User: How does a small helical binder grip a surface crowded with acidic side chains, where the few hydrophobic patches lie between charges? The target is a SUKH-3 domain containing protein from Actinomycetes, and the binder is a 67-residue minibinder.

Target sequence: MAGISEALPGGCRSEETDRVLRAAGWHPGRSVPTAEWERVLHERGGFAMHEAARRFLAEFGGLASEERGPGRTMARTGFRLDPLAAEWDDEIFDVLSEEAGAYPYPVGEADRRSTYLGIAPDGKVYAGMDSVTLLAETADVALEKLIEGIR

Starting design: VELTPKERYRFFKRVVRSALARATSPEERARAYDALTELIGELARSEDDVARMLRLLRFYFSQAARR

The predicted pose of the binder on its target:
Amino acid sequence: MAGISEALPGGCRSEETDRVLRAAGWHPGRSVPTAEWERVLHERGGFAMHEAARRFLAEFGGLASEERGPGRTMARTGFRLDPLAAEWDDEIFDVLSEEAGAYPYPVGEADRRSTYLGIAPDGKVYAGMDSVTLLAETADVALEKLIEGIR
Amino acid sequence: VELTPKERYRFFKRVVRSALARATSPEERARAYDALTELIGELARSEDDVARMLRLLRFYFSQAARR
């Protein structure tokens, strides 16, 4: 089906990104509870969930894709938006925060579970494990890059 | 008594730190990395265990290489 942009203001979601998100369980108005993730990550890793992370996880938390194949600039390797992947890795996130000059909150993993994903209070999304890169200025673009194989 | 996933992870972390403290050359670090990778196969009980331990292993060895 040809994609029609029904994206919210600030972005035009590609047909492929929309397809993959919906196949993973996303729908307009999706909102899942975030309180348990917040409690566990705070208790076990000292993470403090800020509003950008809360909004992202309410809409996208729990989604995963294992779709493989050619991407736009690299192969697609999947992602899992489960913030608990980082629950015992506050040390790693301390390094990521120092290198980013920001405070990314864990929102999942990518690249065959080799890379953490984090969202900073200003909404920027970072990817990293032993070094950090700015994946995207916004969550919508970050998801597009993860889904369509753009790095 | 069976270890919990967190106990397995913490045990692995201690072994990684100990092995890196003893490895004083690039060759020793490479051998330690290989041995620790094999230990993951013996210790892990789930795909989650494997993913967490492998990330931890890569993290510590990467940090050691930078320092």
């Amino acid at each position: 089906m040809a994609g029609i942009s029904e994206a919210l203001p600030g972005g035009c979601r590609s047909e492929e990104t929309d397809r993959v998100l919906r196949a993973a369980g996303w729908h307009p108005g999706r909102s899942v509870p975030t309180a348990e993730w917040e409690r566990v990550l705070h208790e076990r890793g000292g993470f403090a969930m800020h509003e950008a992370a809360r909004r992202f996880l309410a809409e996208f938390g729990g989604l995963a894709s294992e779709e493989r194949g050619p991407g736009r600039t690299m192969a697609r390797t999947g992602f899992r938006l489960d913030p608990l992947a980082a629950e015992w890795d506050d040390e790693i996130f301390d390094v990521l925060s120092e290198e980013a000059g920001a405070y990314p909150y864990p929102v999942g993993e990518a690249d065959r579970r080799s890379t953490y994903l984090g969202i900073a209070p200003d909404g920027k999304v970072y990817a990293g494990m032993d070094s950090v890169t700015l994946l995207a200025e916004t969550a919508d673009v970050a998801l597009e890059k993860l889904i369509e194989g753009i790095r | 008594v069976e270890l919990t996933p967190k106990e397995r992870y913490r045990f692995f972390k201690r072994v990684v730190r100990s092995a890196l403290a003893r490895a004083t050359s690039p060759e020793e670090r490479a051998r330690a990395y290989d041995a620790l990778t094999e230990l993951i196969g013996e210790l892990a009980r789930s795909e989650d265990d494997v993913a967490r331990m492998l990330r931890l292993l890569r993290f510590y060895f990467s940090q050691a290489a930078r320092r």

Model: It has to pair the charges while covering the patches. The binder's helix 3 lies across the target's I92, V95 and M129 and offers arginines to the surrounding acids, while helix 1 meets the target's W88, D89 and E91. All the structures and binding effects here come from computation rather than experiment.

User: What does the first step, R66K in helix 3, do?

Model: It is predicted to strengthen binding greatly. Like the arginine, the lysine forms a salt bridge with the target's E99 and a hydrogen bond to its D130 backbone. A more compact charged group may fit better there, but the contacts do not explain the gain. This becomes the working design, the one that later changes build on and are compared with.

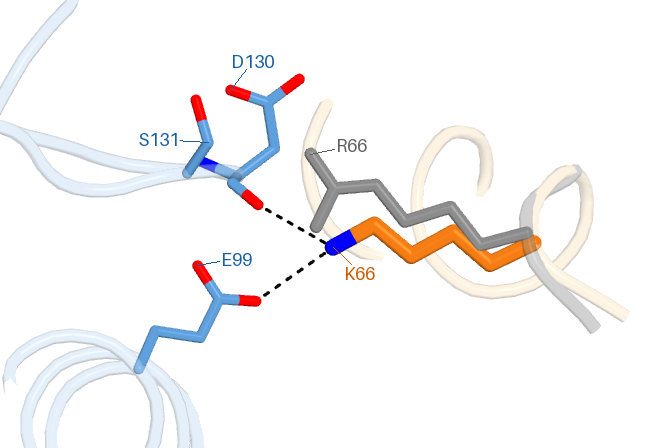
R66K beside target E99, D130 and S131, with the old side chain gray, the new one orange and target residues blue. Dashes in these pictures mark polar contacts in a single prediction; the discussion ignores those that don't recur across predictions.

User: What about F59R with Y60W, both in helix 3?

Model: The modelled interface deteriorates sharply, and the binder cannot be placed reliably. In the working design, F59 rests on the target's I92 and V95, and Y60 hydrogen-bonds to its E91. Arginine would bring charge to a nonpolar patch, and tryptophan lacks the hydroxyl, so either could be responsible.

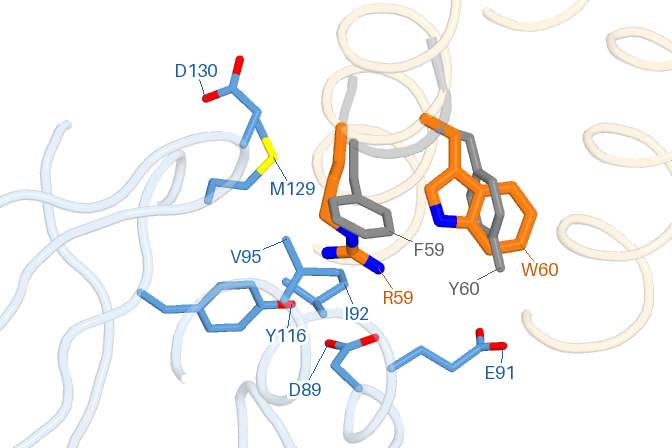
F59R and Y60W laid onto the earlier pose, near target E91, I92, V95 and M129.

User: And K6R in helix 1 with D48H in helix 3?

Model: This pair is expected to hurt badly. K6 lies against the target's W88, whereas R6 finds no lasting partner. D48 forms salt bridges with the target's R80 and R113, but histidine, lacking the negative charge, only grazes R113. The two losses cannot be weighed separately.

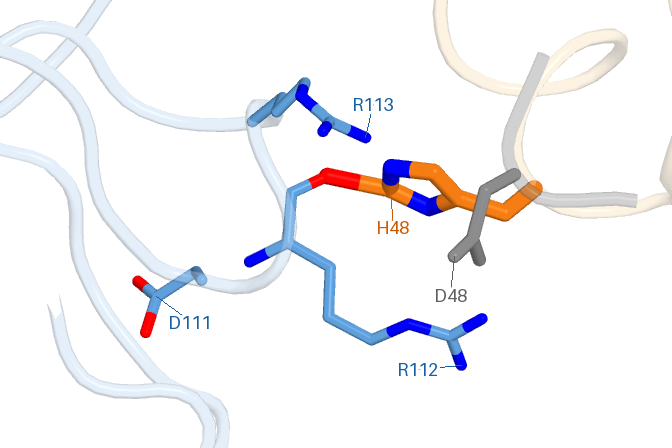
D48H near target D111, R112 and R113, with the old binder laid onto the new pose.

User: How do R55W and S62N in helix 3 fare?

Model: They are predicted to impair binding severely. R55 pairs with the target's E109 and hydrogen-bonds to its Y116 and the backbone of A85 and R113. The variant sits differently, with W55 against the target's I92, M129 and D130, while N62 loses the serine's contact with D130. An indole probably cannot sustain arginine's polar network.

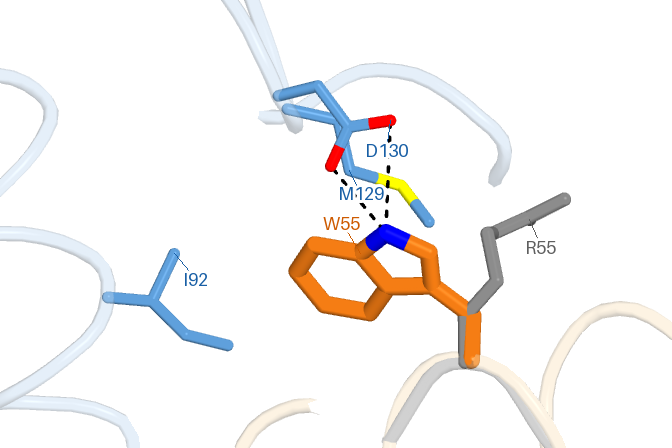
R55W near target I92, M129 and D130, with the old binder laid onto the new pose.

User: What happens with E47R and F59H in the same helix?

Model: Binding is predicted to weaken greatly, and no dependable pose emerges. E47 only brushes the target's R113, but an arginine there could repel it. Histidine is also smaller and more polar than F59, so it may cover the target's I92 and V95 poorly.

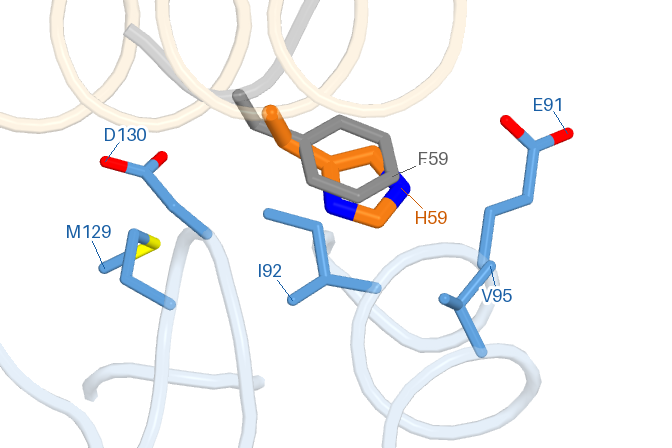
F59H among target E91, I92, V95 and M129.

User: Suppose helix 3 takes R52L and K66R.

Model: The modelled interface deteriorates steeply, leaving the binder's position uncertain. R52 lies on the target's W88 and makes a salt bridge with its E87, which leucine cannot do. K66R also undoes the favorable first step, so the loss cannot be assigned wholly to leucine.

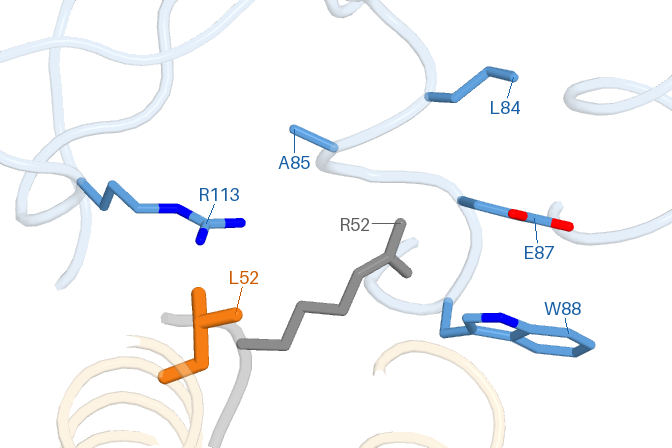
R52L beside target A85, E87, W88 and R113.

User: What do R58M and S62R do in that helix?

Model: Together they are expected to hurt a great deal. Methionine keeps the contact that R58 has with the target's M129. Where S62 simply touches the target's D130, R62 adds a salt bridge and reaches M129 as well. These contacts look favorable and leave the result unexplained.

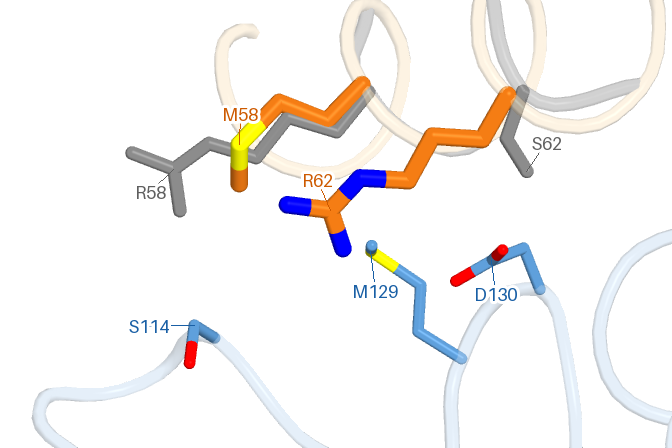
S62R and R58M with target S114, M129 and D130.

User: And Q63L alone, late in helix 3?

Model: It is predicted to weaken binding markedly. Glutamine skims the target's V95 and D130, while leucine makes no consistent contact here. The binder's R17 gains a salt bridge with target E91, so the contacts say little about why the loss is so large.

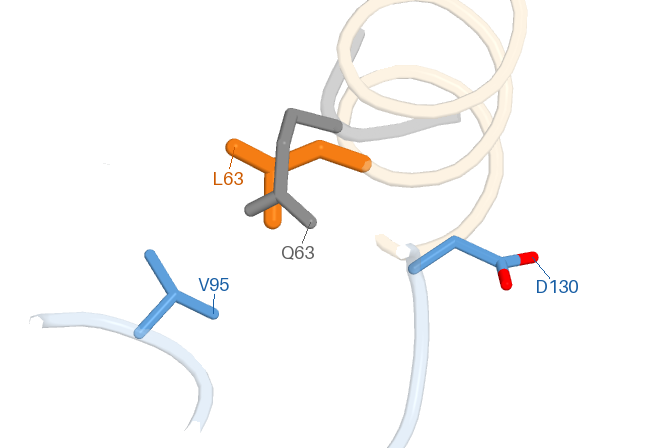
Q63L beside target V95 and D130.

User: What comes of R17K in helix 1 with R52F in helix 3?

Model: The modelled interface deteriorates badly, with no trustworthy placement of the binder. R17 hardly reaches the target's E91, whereas R52 engages its E87 and W88. Losing the charge at 52 seems the likelier cause, as with R52L, though neither step isolates it.

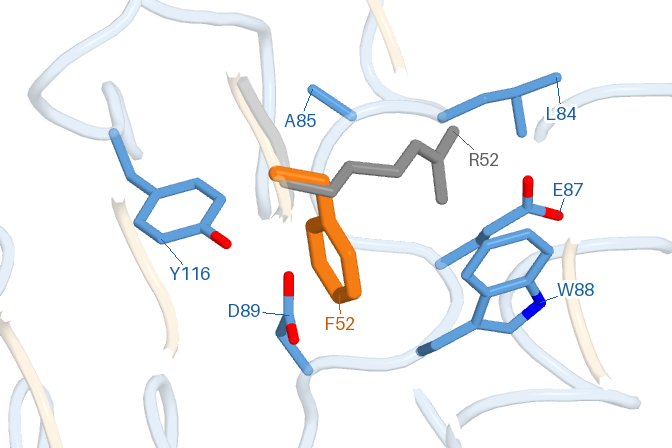
R52F laid onto the earlier pose, near target E87, W88 and D89.

User: How about R58L by itself in helix 3?

Model: This change is predicted to impair binding heavily. Leucine still lies against the target's M129, as arginine does, and the binder's Q63 gains a hydrogen bond to the target's D130 backbone. Arginine's charge may matter at a distance on this acidic surface, which would also fit the R58M result.

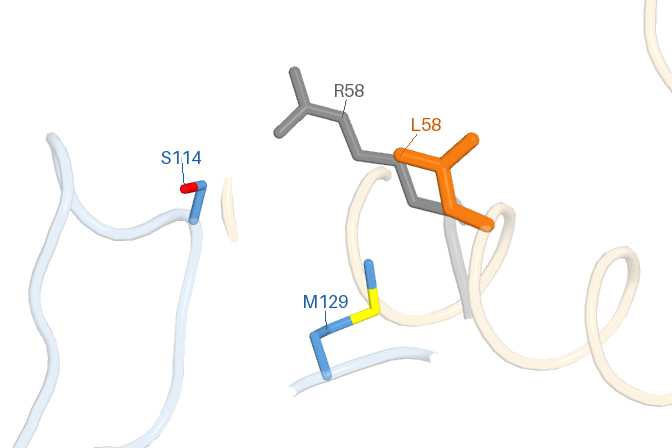
R58L next to target S114 and M129.

User: What if helix 3 carries D48V and R55F?

Model: They are expected to hurt severely, and the binder finds no convincing pose. Valine cannot replace the salt bridges from D48 to the target's R80 and R113. Phenylalanine likewise offers neither the charge nor the hydrogen bonds that R55 gives the target's E109 and Y116.

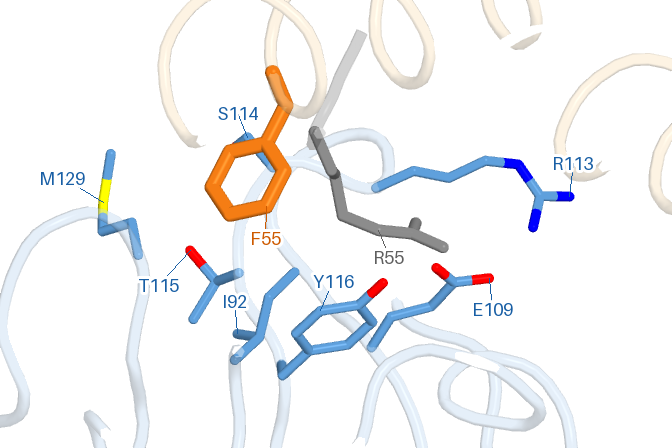
R55F among target E109, R113, S114 and Y116.

User: And D48Y with K66H, toward opposite ends of that helix?

Model: Predicted binding weakens drastically, and the pose is unresolved. D48 pairs with the target's R80 and R113, and K66 with its E99. Tyrosine and a mostly neutral histidine would plausibly loosen both ends.

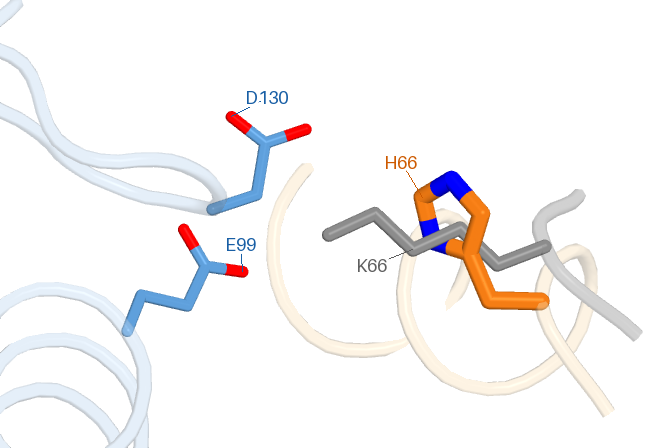
K66H beside target E99 and D130.

User: What about the helix 3 neighbors R58D and F59G?

Model: The modelled interface deteriorates greatly, with no reliable arrangement of the two chains. Aspartate reverses the charge beside the target's M129, close to its acidic D130. Glycine removes the ring covering the target's I92 and V95 and tends to destabilize helices. Any of these effects could contribute.

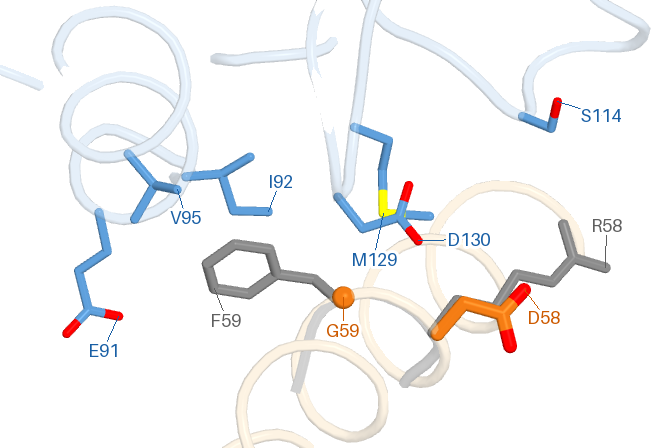
F59G and R58D laid onto the earlier pose, near target I92, V95, M129 and D130.

User: How does K13H in helix 1 do alongside R55W?

Model: The combination is predicted to impair binding sharply, and its pose cannot be trusted. It removes the lysine that pairs with the target's E91 and the arginine that pairs with its E109. Tryptophan again looks unsuited to position 55, although again it comes with another change.

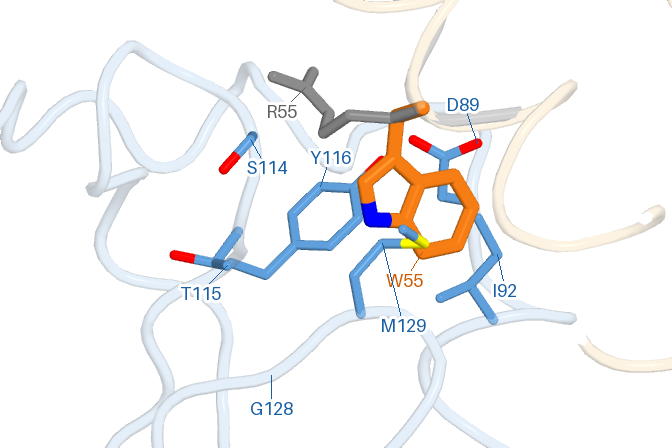
R55W laid onto the earlier pose, near target D89, I92, Y116 and M129.

User: What does P5K in helix 1 do together with Q63L?

Model: This step is expected to hurt. K5 settles on the target's W88, which proline only grazes, and L63 just brushes its V95. The binder's K13 and R17 gain polar contacts, but Y9 loses its hydrogen bond to target D89, R52 its salt bridge to target E87, and R55 its contact with target S114. The trade appears unfavorable.

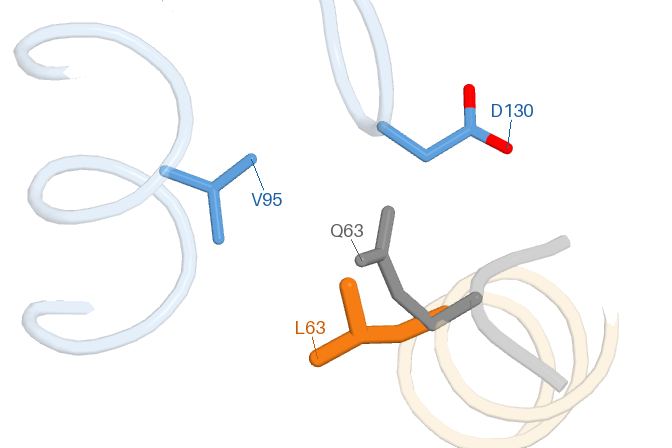
Q63L with target V95 and D130.

User: And R17K in helix 1 with E47D in helix 3?

Model: The modelled interface improves. K17 forms a salt bridge with the target's E91, which R17 scarcely reaches, while D47 stays at the fringe of the target's R113, like the glutamate. The bridge is a plausible cause, though it is not isolated. The result also points toward R52F as the trouble in the earlier R17K pair. Both changes join K66 in the working design.

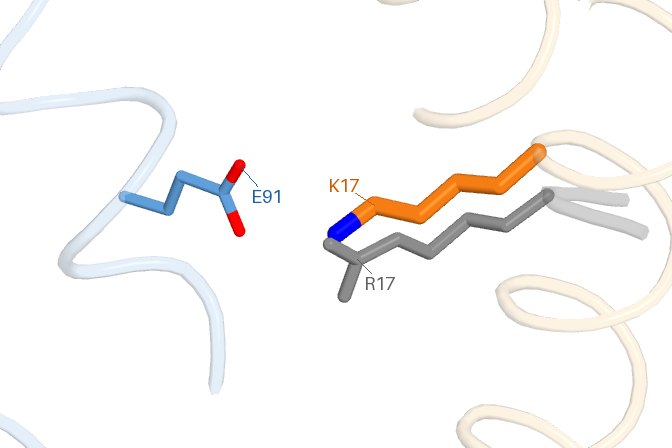
R17K beside target E91.

User: What follows from R55Y and Y60K in helix 3?

Model: They are predicted to weaken binding greatly, and the binder shifts to another pose. Y55 holds no stable contact, giving up the arginine's network with the target's E109, R113 and Y116. K60 loses the tyrosine's hydrogen bond to target E91 and merely skims target W88. A positive charge at 60 apparently cannot replace one at 55.

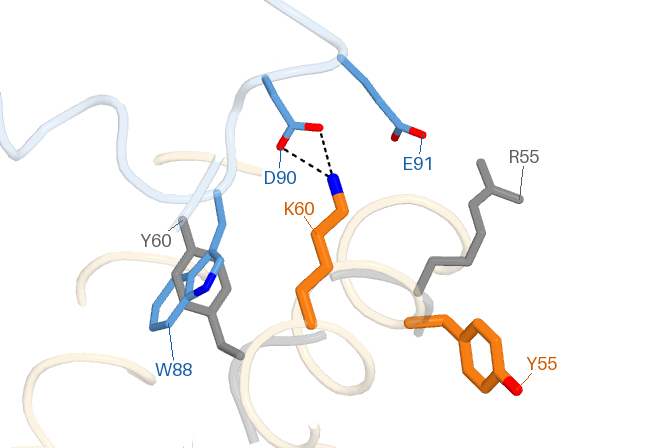
R55Y and Y60K near target W88, D90 and E91, with the old binder laid onto the new pose.

User: How about A51V with Q63L, also in helix 3?

Model: This pair is predicted to improve binding. Valine rests on the target's R113, as alanine does, and L63 now sits against the target's V95, which glutamine only grazes. Among other shifts, R55 gains a salt bridge to target D89, while R52 loses its bridge to target E87.

Since Q63L alone is unfavorable in the earlier background, its value seems to depend on context. The bulkier valine, or the changes at 17 and 47, may seat the helix so that leucine can reach the nonpolar patch. Both changes enter the working design.

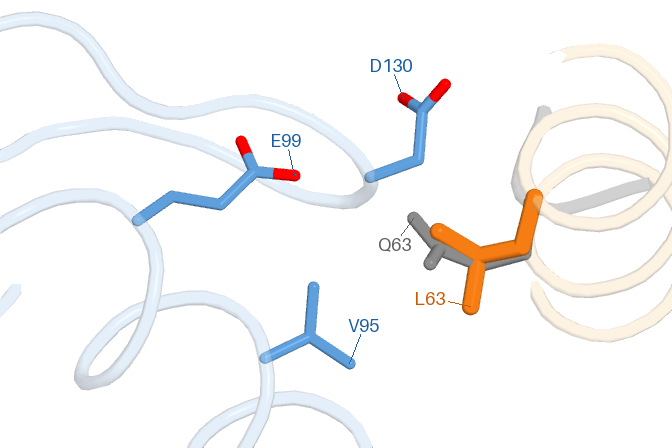
Q63L near target V95, E99 and D130.

User: What about K6Q in helix 1 and S25T in a loop?

Model: Predicted binding is essentially unchanged. Glutamine lies on the target's W88 as lysine does, suggesting that this contact needs no charge. Position 25 has no persistent target contact with either residue. The working design stays as it is.

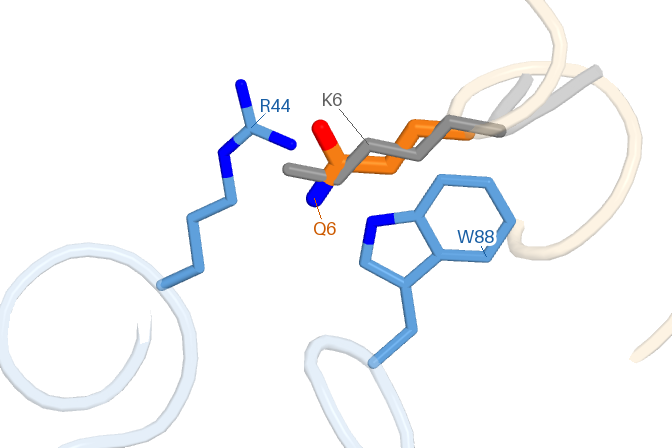
K6Q beside the target's R44 and W88.

User: Which design comes out best overall?

Model: It is the one carrying R17K, E47D, A51V, Q63L and R66K. Its interface is modelled with confidence, and it is predicted to bind far better than the start.

Final design: VELTPKERYRFFKRVVKSALARATSPEERARAYDALTELIGELARSDDDVVRMLRLLRFYFSLAAKR

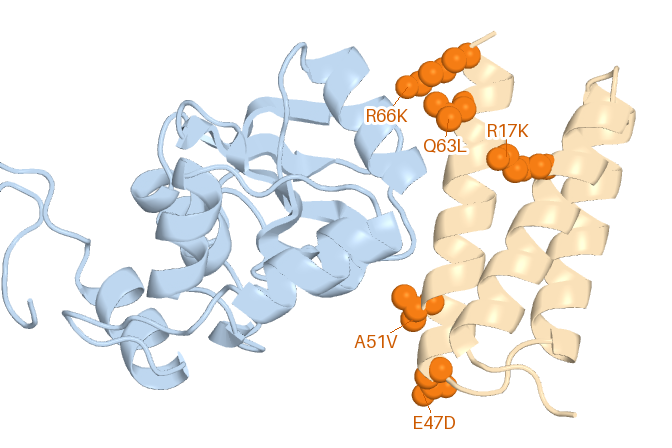
The final complex, with the target pale blue, the binder pale orange and side chains that differ from the start as orange spheres.

User: So what does this target want from a binder?

Model: The predictions favor a small hydrophobic center surrounded by matched charges. Phenylalanine at binder position 59 covers the target's I92, V95 and M129. Leucine at 63 extends that cover, but is favored only in the design that also has V51, K17 and D47. Arginine at 55 ties together the target's D89, E109, Y116 and R113 backbone.

Around this center, the models favor lysines at 13 and 17 and tyrosine at 60 for the target's E91, lysine at 66 for its E99, serine at 62 for its D130, and aspartate at 48 for its R113. The binder's K6, Y9 and R52 gather around the target's W88. Arginine is also preferred at 58, though its contacts do not show why.

The predictions argue against aromatic residues at 55, polar residues or glycine at 59, and loss of charge at 48, 52, 58 or 66. Most of those warnings rest on paired changes, so they are firmer as a pattern than for any single position.